Tuning a nanobody against a Phytophthora infestans RXLR effector

The target was an RXLR effector family protein, possibly a single domain of it, from the potato late blight pathogen Phytophthora infestans. The site lay on a largely helical surface that mixes aromatic and charged side chains with a short loop. All structures and binding outcomes described here came from a structure prediction model, not from measurement.

Target sequence: MLAWESYLSVFNKAHRGKETTLIETLTNQFTTLGTVKLLQEGRKSAPTKKIAEELQLAQFARWYYVGKSEEDLVAMLKLPKHSWREYPNAAVIHAYNKFYNAAE

Starting nanobody: QVQLVETGGGLVQPGGSLKLSCAASGSNFGGFAMGWYRQAPGKQRELVATMNYLGESESEDSVKGRFTISRDNAKNTVYLQMNSLKPEDTAVYYCNARNARRRRKSYWGQGTQVTVSS

The two are predicted to dock like this:
Amino acid sequence: MLAWESYLSVFNKAHRGKETTLIETLTNQFTTLGTVKLLQEGRKSAPTKKIAEELQLAQFARWYYVGKSEEDLVAMLKLPKHSWREYPNAAVIHAYNKFYNAAE
Amino acid sequence: QVQLVETGGGLVQPGGSLKLSCAASGSNFGGFAMGWYRQAPGKQRELVATMNYLGESESEDSVKGRFTISRDNAKNTVYLQMNSLKPEDTAVYYCNARNARRRRKSYWGQGTQVTVSS
Repeated sequence: MLAWESYLSVFNKAHRGKETTLIETLTNQFTTLGTVKLLQEGRKSAPTKKIAEELQLAQFARWYYVGKSEEDLVAMLKLPKHSWREYPNAAVIHAYNKFYNAAE
Repeated sequence: QVQLVETGGGLVQPGGSLKLSCAASGSNFGGFAMGWYRQAPGKQRELVATMNYLGESESEDSVKGRFTISRDNAKNTVYLQMNSLKPEDTAVYYCNARNARRRRKSYWGQGTQVTVSS
């Protein structure tokens, strides 16, 4: 399982319709931060974009369901408290904020 | 205004258990999501567990299966049950409250020290 694209494609076929369970499995395999990076990379590639977006939405839904705040995400992603907006992983936090506003 | 006071910290041996309490005062508790954070010397503050205002919760990867967050809305209190404690759990533990409608506004307690050593 060398390329993340291959992994997501095979894993999705084996776990179709179980995206919330798949997010839990990915987090156990790669950690929360590793999973965030995997999904961000997957969104950049045409073969994996759709599944990466679906999995990211499942991840956001779980975070919303358990009450994760913006501060929580900054801490989870190991970003600096006062300058996190300057980092590439800030894009995930901005996306979650957008998800959160739409879910209200 | 919400004021948070953590209690229940102390010295405990590896493998032991401890229950932290966070009492809220000064405002309606029922609309808040709650979190526990910890900070070891020389390290960044890290998230430990979260709970929404309805009681749905999650413990973070480093403590999953060992730490459980719970709440008692009648007492305006949130708890952190800590089992199978390890030396790496040594830290100051902080309670955090945030209003679901005002995502950027949060309140912090002053913290309680937990020390796990033989």

Residues are numbered sequentially along each chain, not by an antibody scheme. At the start, the nanobody's CDR2 lay against target R62, Y65, V66 and K68, its CDR3 reached target G67, D72 and Y100, and its framework met target T32 and D72. Every mutation below was in the nanobody, and each variant was built on and compared with the baseline, the best design up to that point.

1. A33I + R102N was predicted to raise affinity above the starting design's, and became the baseline. In CDR1, A33 had only grazed target G67, whereas the larger isoleucine packed against it, plausibly filling space beside a residue with no side chain. CDR3 position 102 made no lasting contact in either form. The pose also shifted: nanobody Y37 gave up hydrogen bonds to the target backbone, L47 settled against target K68, and E56 paired with target R62. Neither mutation could be credited alone.

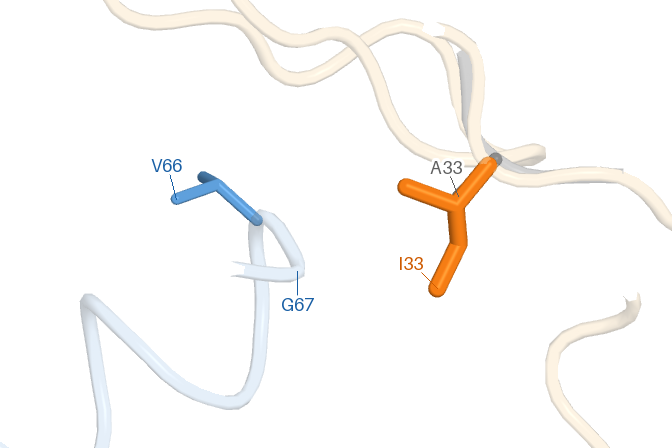
A33I near target V66 and G67, with the old binder laid onto the new pose, the old side chain in gray, the new one in orange and target residues in blue. In every panel, a dashed line is a polar contact in that particular model; the description keeps to bonds found in a majority of the models.

2. Per the model, R98L + R103L sharply lowered affinity. These CDR3 arginines had hydrogen-bonded to the target backbone, R98 at G67 and R103 at Y64, and R103 had also rested on target Y64 and Y100. Leucine side chains cannot form such bonds, which may explain why the variant could not be placed reliably.

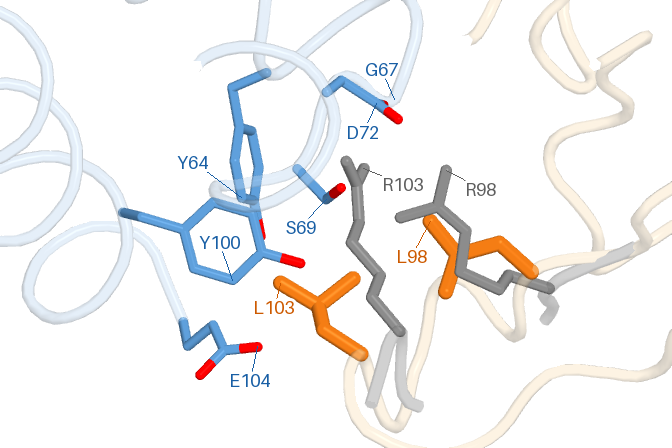
R98L + R103L near target Y64, G67 and Y100, with the variant laid onto the earlier pose.

3. Predicted affinity after E56V improved, and the mutation was carried forward. In CDR2, valine kept the glutamate's packing on target Y65 but gave up its salt bridge to target R62. Nanobody E58 also lost its salt bridge to target K68. The lost contacts do not explain a gain, but a small nonpolar group may suit the tyrosine ring better than a charge does, especially with E58 still pairing with R62.

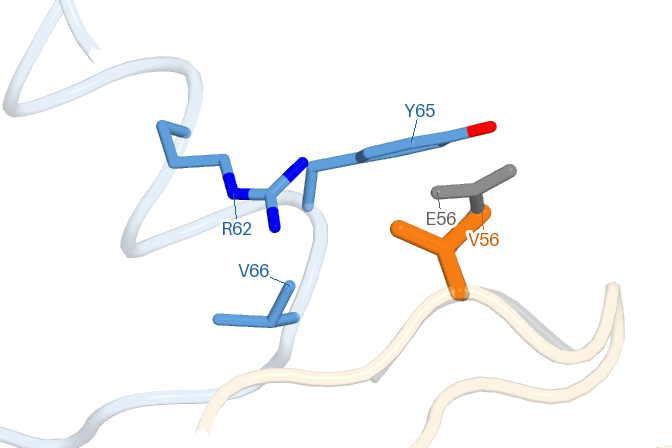
E56V beside target R62, Y65 and V66.

4. Scoring R103F suggested much poorer binding. Phenylalanine packed on target Y64, G67 and Y100, but the arginine's hydrogen bond to the Y64 backbone was gone. Elsewhere, nanobody E58 regained target K68 while L47 left it. Aromatic packing apparently could not replace the arginine's polar tip.

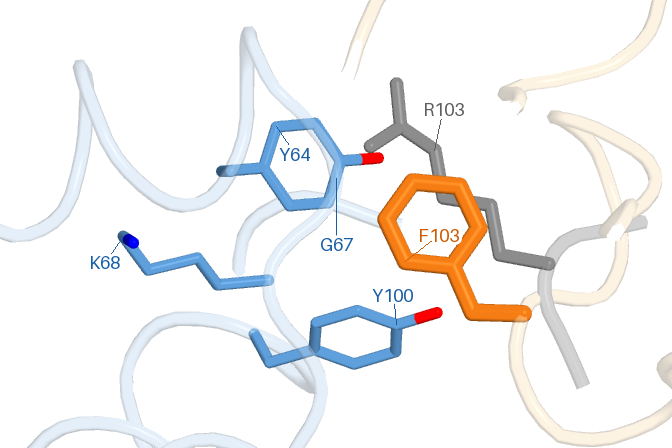
R103F among target Y64, G67 and Y100.

5. Modelled binding by the R98E variant trailed the baseline's by a wide margin, and no dependable pose emerged. Glutamate cannot donate the hydrogen bond that R98 made to the backbone of target G67. It would also bring a negative charge near target D72, so repulsion may have contributed.

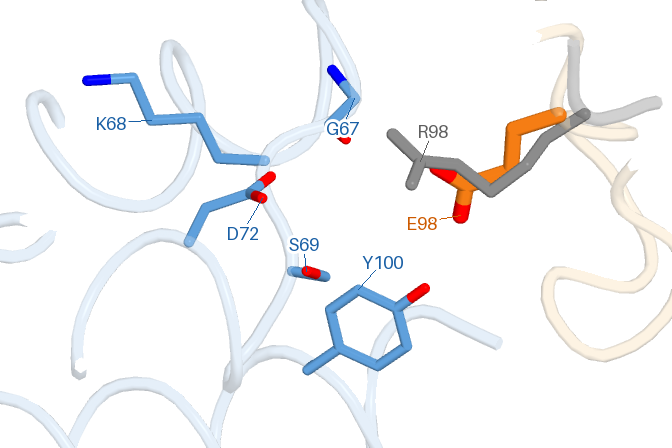
R98E near target G67 and D72, with the variant laid onto the earlier pose.

6. The R104F variant was predicted to be a far worse binder than the baseline. In CDR3, R104 had hydrogen-bonded to target N101 and formed a salt bridge with target E104. Phenylalanine found no stable partner, and nanobody L47 lost its packing on target K68. This polar end of the target seemed to call for a long, positively charged donor.

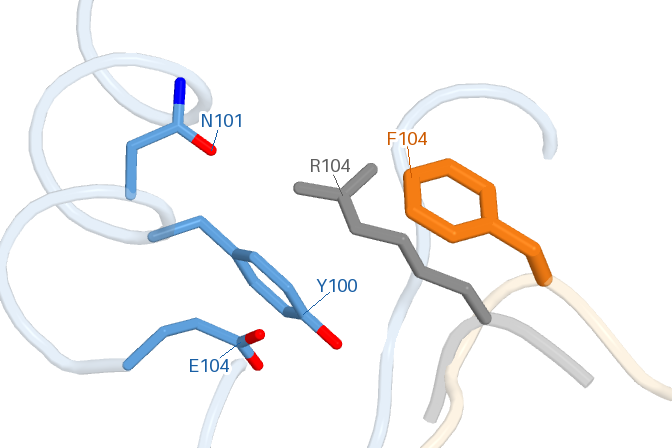
R104F near target Y100, N101 and E104.

7. The R98L + R104H variant's predicted affinity sank far below the baseline's. The model could not settle on a pose. Leucine removed the donor to the target G67 backbone, while histidine, shorter than arginine and mostly neutral, was probably a poor partner for target N101 and E104. Either loss could have been responsible.

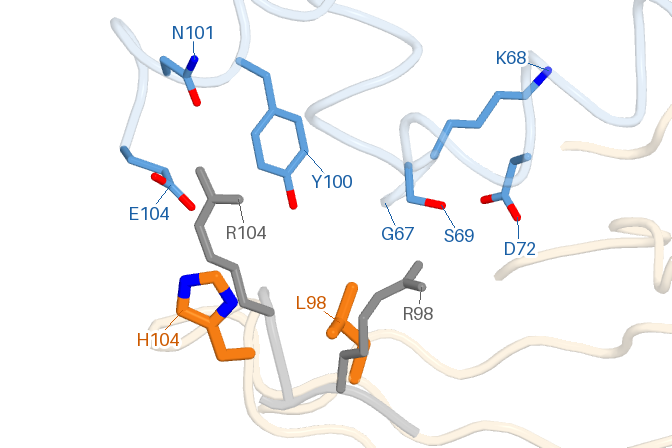
R98L + R104H near target G67, N101 and E104, with the variant laid onto the earlier pose.

8. Per the model, V56G + E58Q lowered affinity. Glycine only brushed target Y65 and V66, where valine had packed on Y65. Glutamine, also in CDR2, still lay against target V66 but lacked the charge for a salt bridge to target R62. Nanobody N52 gained packing on Y65, while L54 lost it and L47 left target K68. Reduced packing and the missing charge pair were both plausible causes.

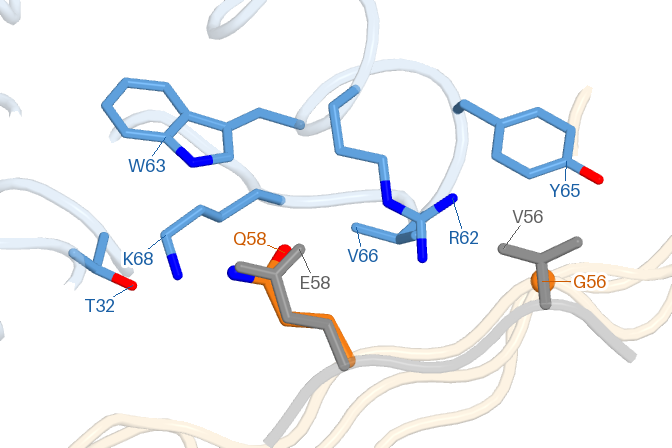
V56G + E58Q near target R62, Y65 and V66.

9. Predicted affinity after N52K + V56F was greatly reduced, and the variant's placement was uncertain. In CDR2, N52 had hydrogen-bonded to the backbone of target Y65, with V56 against the same residue. Both replacements were larger and may have crowded this spot, though their effects could not be separated.

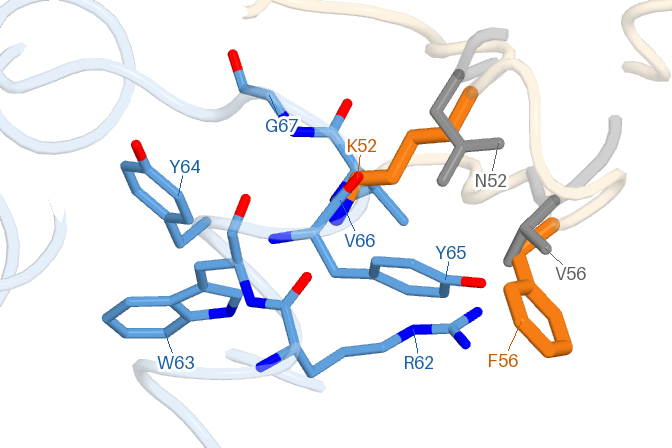
N52K + V56F around target Y65 and V66, with the variant laid onto the earlier pose.

10. Scoring R103Y + R104H suggested far weaker binding. Tyrosine packed on target S69 and Y100 but lost the arginine's hold on target Y64, and histidine kept neither bond to target N101 and E104. New salt bridges, from nanobody E58 to target K68 and nanobody R98 to target D72, apparently did not compensate.

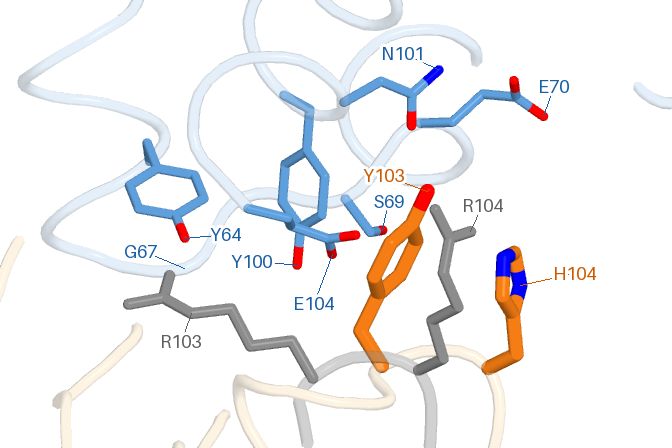
R103Y + R104H near target Y64, S69, Y100, N101 and E104.

11. Modelled binding by the R103L variant trailed the baseline's. Leucine preserved the packing on target Y64 and Y100, so the only contact lost was the hydrogen bond to the Y64 backbone. That pointed to the arginine's bond, or its charge, mattering in its own right. The drop was smaller than with phenylalanine, perhaps because a flexible chain fitted more easily than a ring.

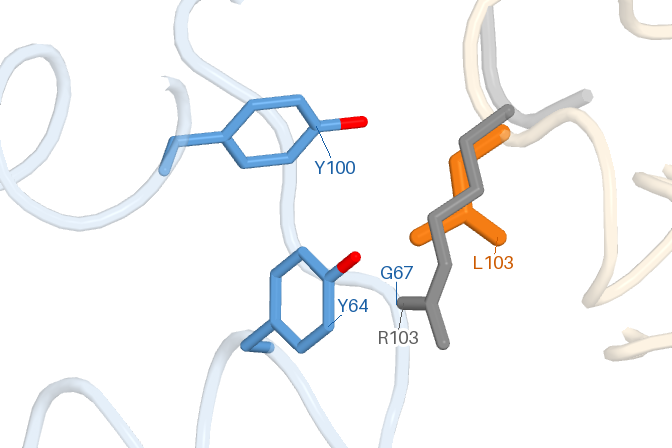
R103L beside target Y64 and Y100.

12. The L54D + R98K variant was predicted to be a better binder than the baseline, and replaced it. In CDR2, aspartate kept the leucine's packing on target Y65 and added a hydrogen bond to it. Lysine retained the positive charge and the bond to the target G67 backbone. Nanobody I33 gained packing on target V66 and N52 on Y65, while R103 traded packing on target Y100 for a hydrogen bond to the Y64 side chain. The new bond to Y65 was a plausible contributor, but neither mutation was tested alone.

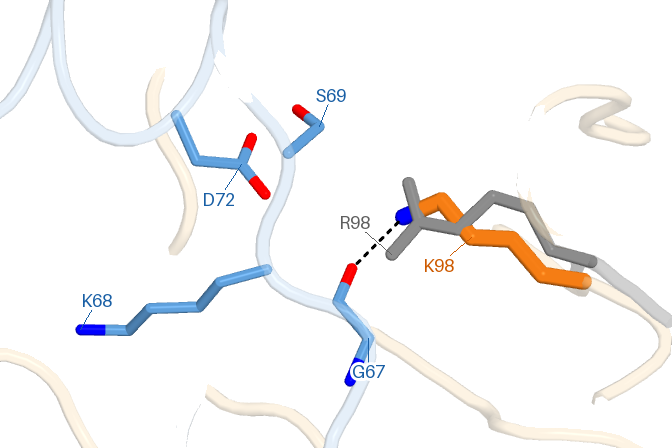
R98K near target G67, K68, S69 and D72.

13. The V56F + R103F variant's predicted affinity fell far below the baseline's. F56 packed on target V66 as well as Y65, and F103 on target Y64, G67 and Y100, but the arginine's hydrogen bonds to Y64 vanished. CDR2 also loosened: T50 lost its bond to the target V66 backbone, S57 its bond to target R62, and D54 its packing on Y65. Since R103F alone had already been costly, the effect of V56F remained unclear.

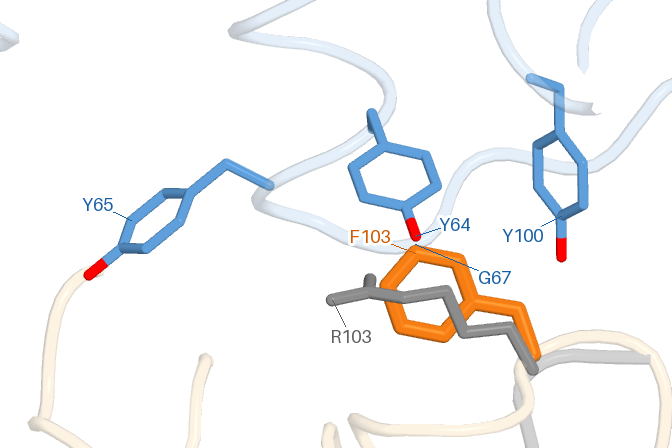
R103F near target Y64, Y65, G67 and Y100.

14. Per the model, N52I + R103A cut affinity severely, leaving no trustworthy pose. Isoleucine could not reproduce the asparagine's hydrogen bond to the target Y65 backbone, and alanine was too short and nonpolar to replace the arginine at target Y64. CDR2 and CDR3 had thus each probably lost an anchor.

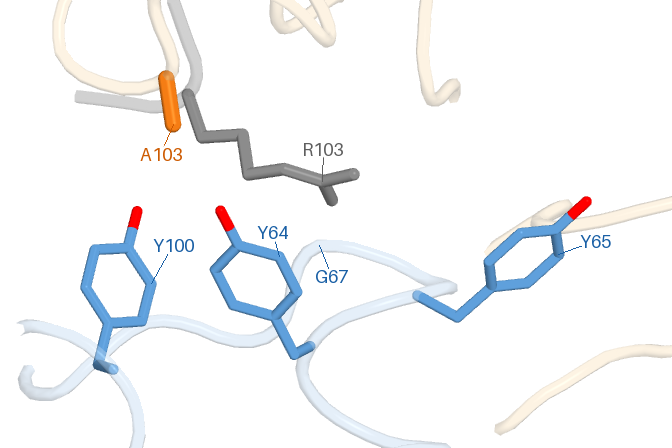
R103A near target Y64 and Y100, with the variant laid onto the earlier pose.

15. Predicted affinity after S57T + R103L was much reduced. CDR2 position 57 bonded to target R62 through its own backbone, so threonine kept that contact. Leucine again packed on target Y64 and Y100 without hydrogen bonding. Nanobody T50 lost its hold on target V66 and L47 on K68, although Q44 gained packing on target K81. The fall exceeded that for R103L alone, but the baseline had changed, so S57T was not necessarily the cause.

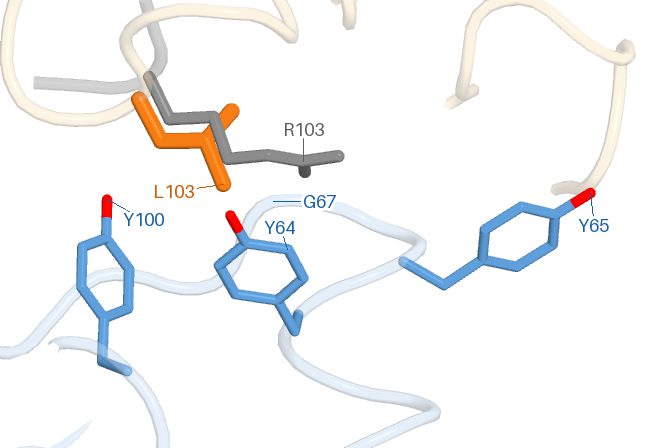
R103L near target Y64, Y65, G67 and Y100.

16. Scoring N52Y suggested far poorer binding, with no well-defined complex. The asparagine had packed on target Y65 and bonded to its backbone, and tyrosine was probably too bulky to do the same. Together with the lysine and isoleucine variants, this suggested a need for a short polar side chain.

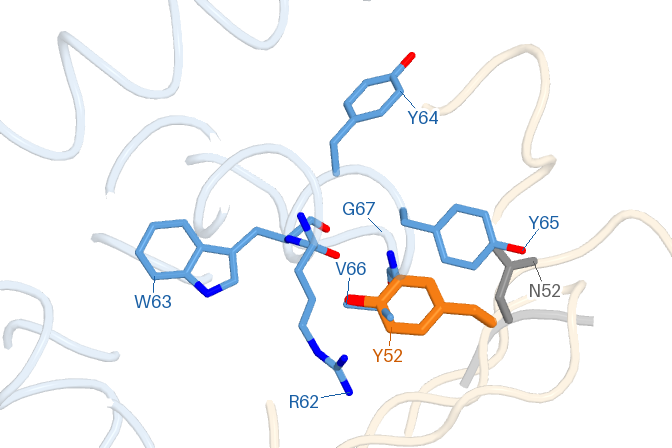
N52Y near target Y65, V66 and G67, with the variant laid onto the earlier pose.

The best design overall was variant 12, carrying A33I + L54D + E56V + R98K + R102N. It was predicted to bind far better than the starting nanobody, with a confidently modelled interface.

Final nanobody: QVQLVETGGGLVQPGGSLKLSCAASGSNFGGFIMGWYRQAPGKQRELVATMNYDGVSESEDSVKGRFTISRDNAKNTVYLQMNSLKPEDTAVYYCNAKNARNRRKSYWGQGTQVTVSS

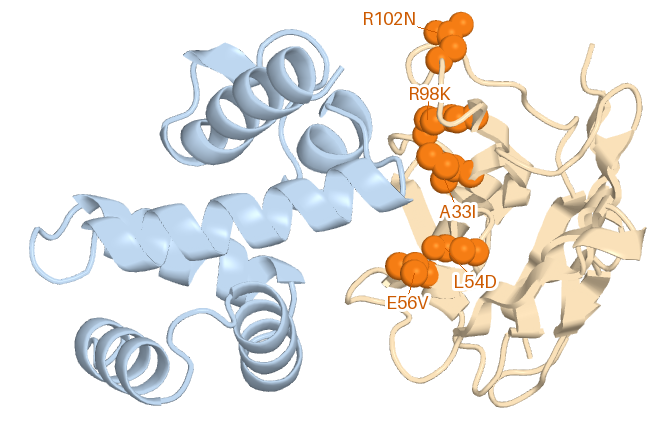
The whole final complex, with the target in pale blue, the nanobody in pale orange and side chains that differ from the start as orange spheres.

The predictions favored a binder that hydrogen-bonded to the target backbone from Y64 to G67. On the nanobody, that meant arginine at 103, a short asparagine at 52 and a positively charged donor, lysine or arginine, at 98, supported by T50. At the edges, they favored R104 against target N101 and E104 and, less certainly, E58 against target R62. Compact side chains suited target Y65, with valine at 56 for packing and aspartate at 54 for a hydrogen bond, while isoleucine at 33 covered target V66 and G67. The choices at 33 and 54 were only tested alongside other mutations. Framework Y37, L47, E60 and D61, never varied, completed the interface at target D72, K68 and T32.

The predictions argued against a negative charge at nanobody position 98, bulk at 52, and nonpolar or aromatic replacements at 103 and 104. Wherever ring packing came at the cost of these CDR3 hydrogen bonds, predicted binding fell.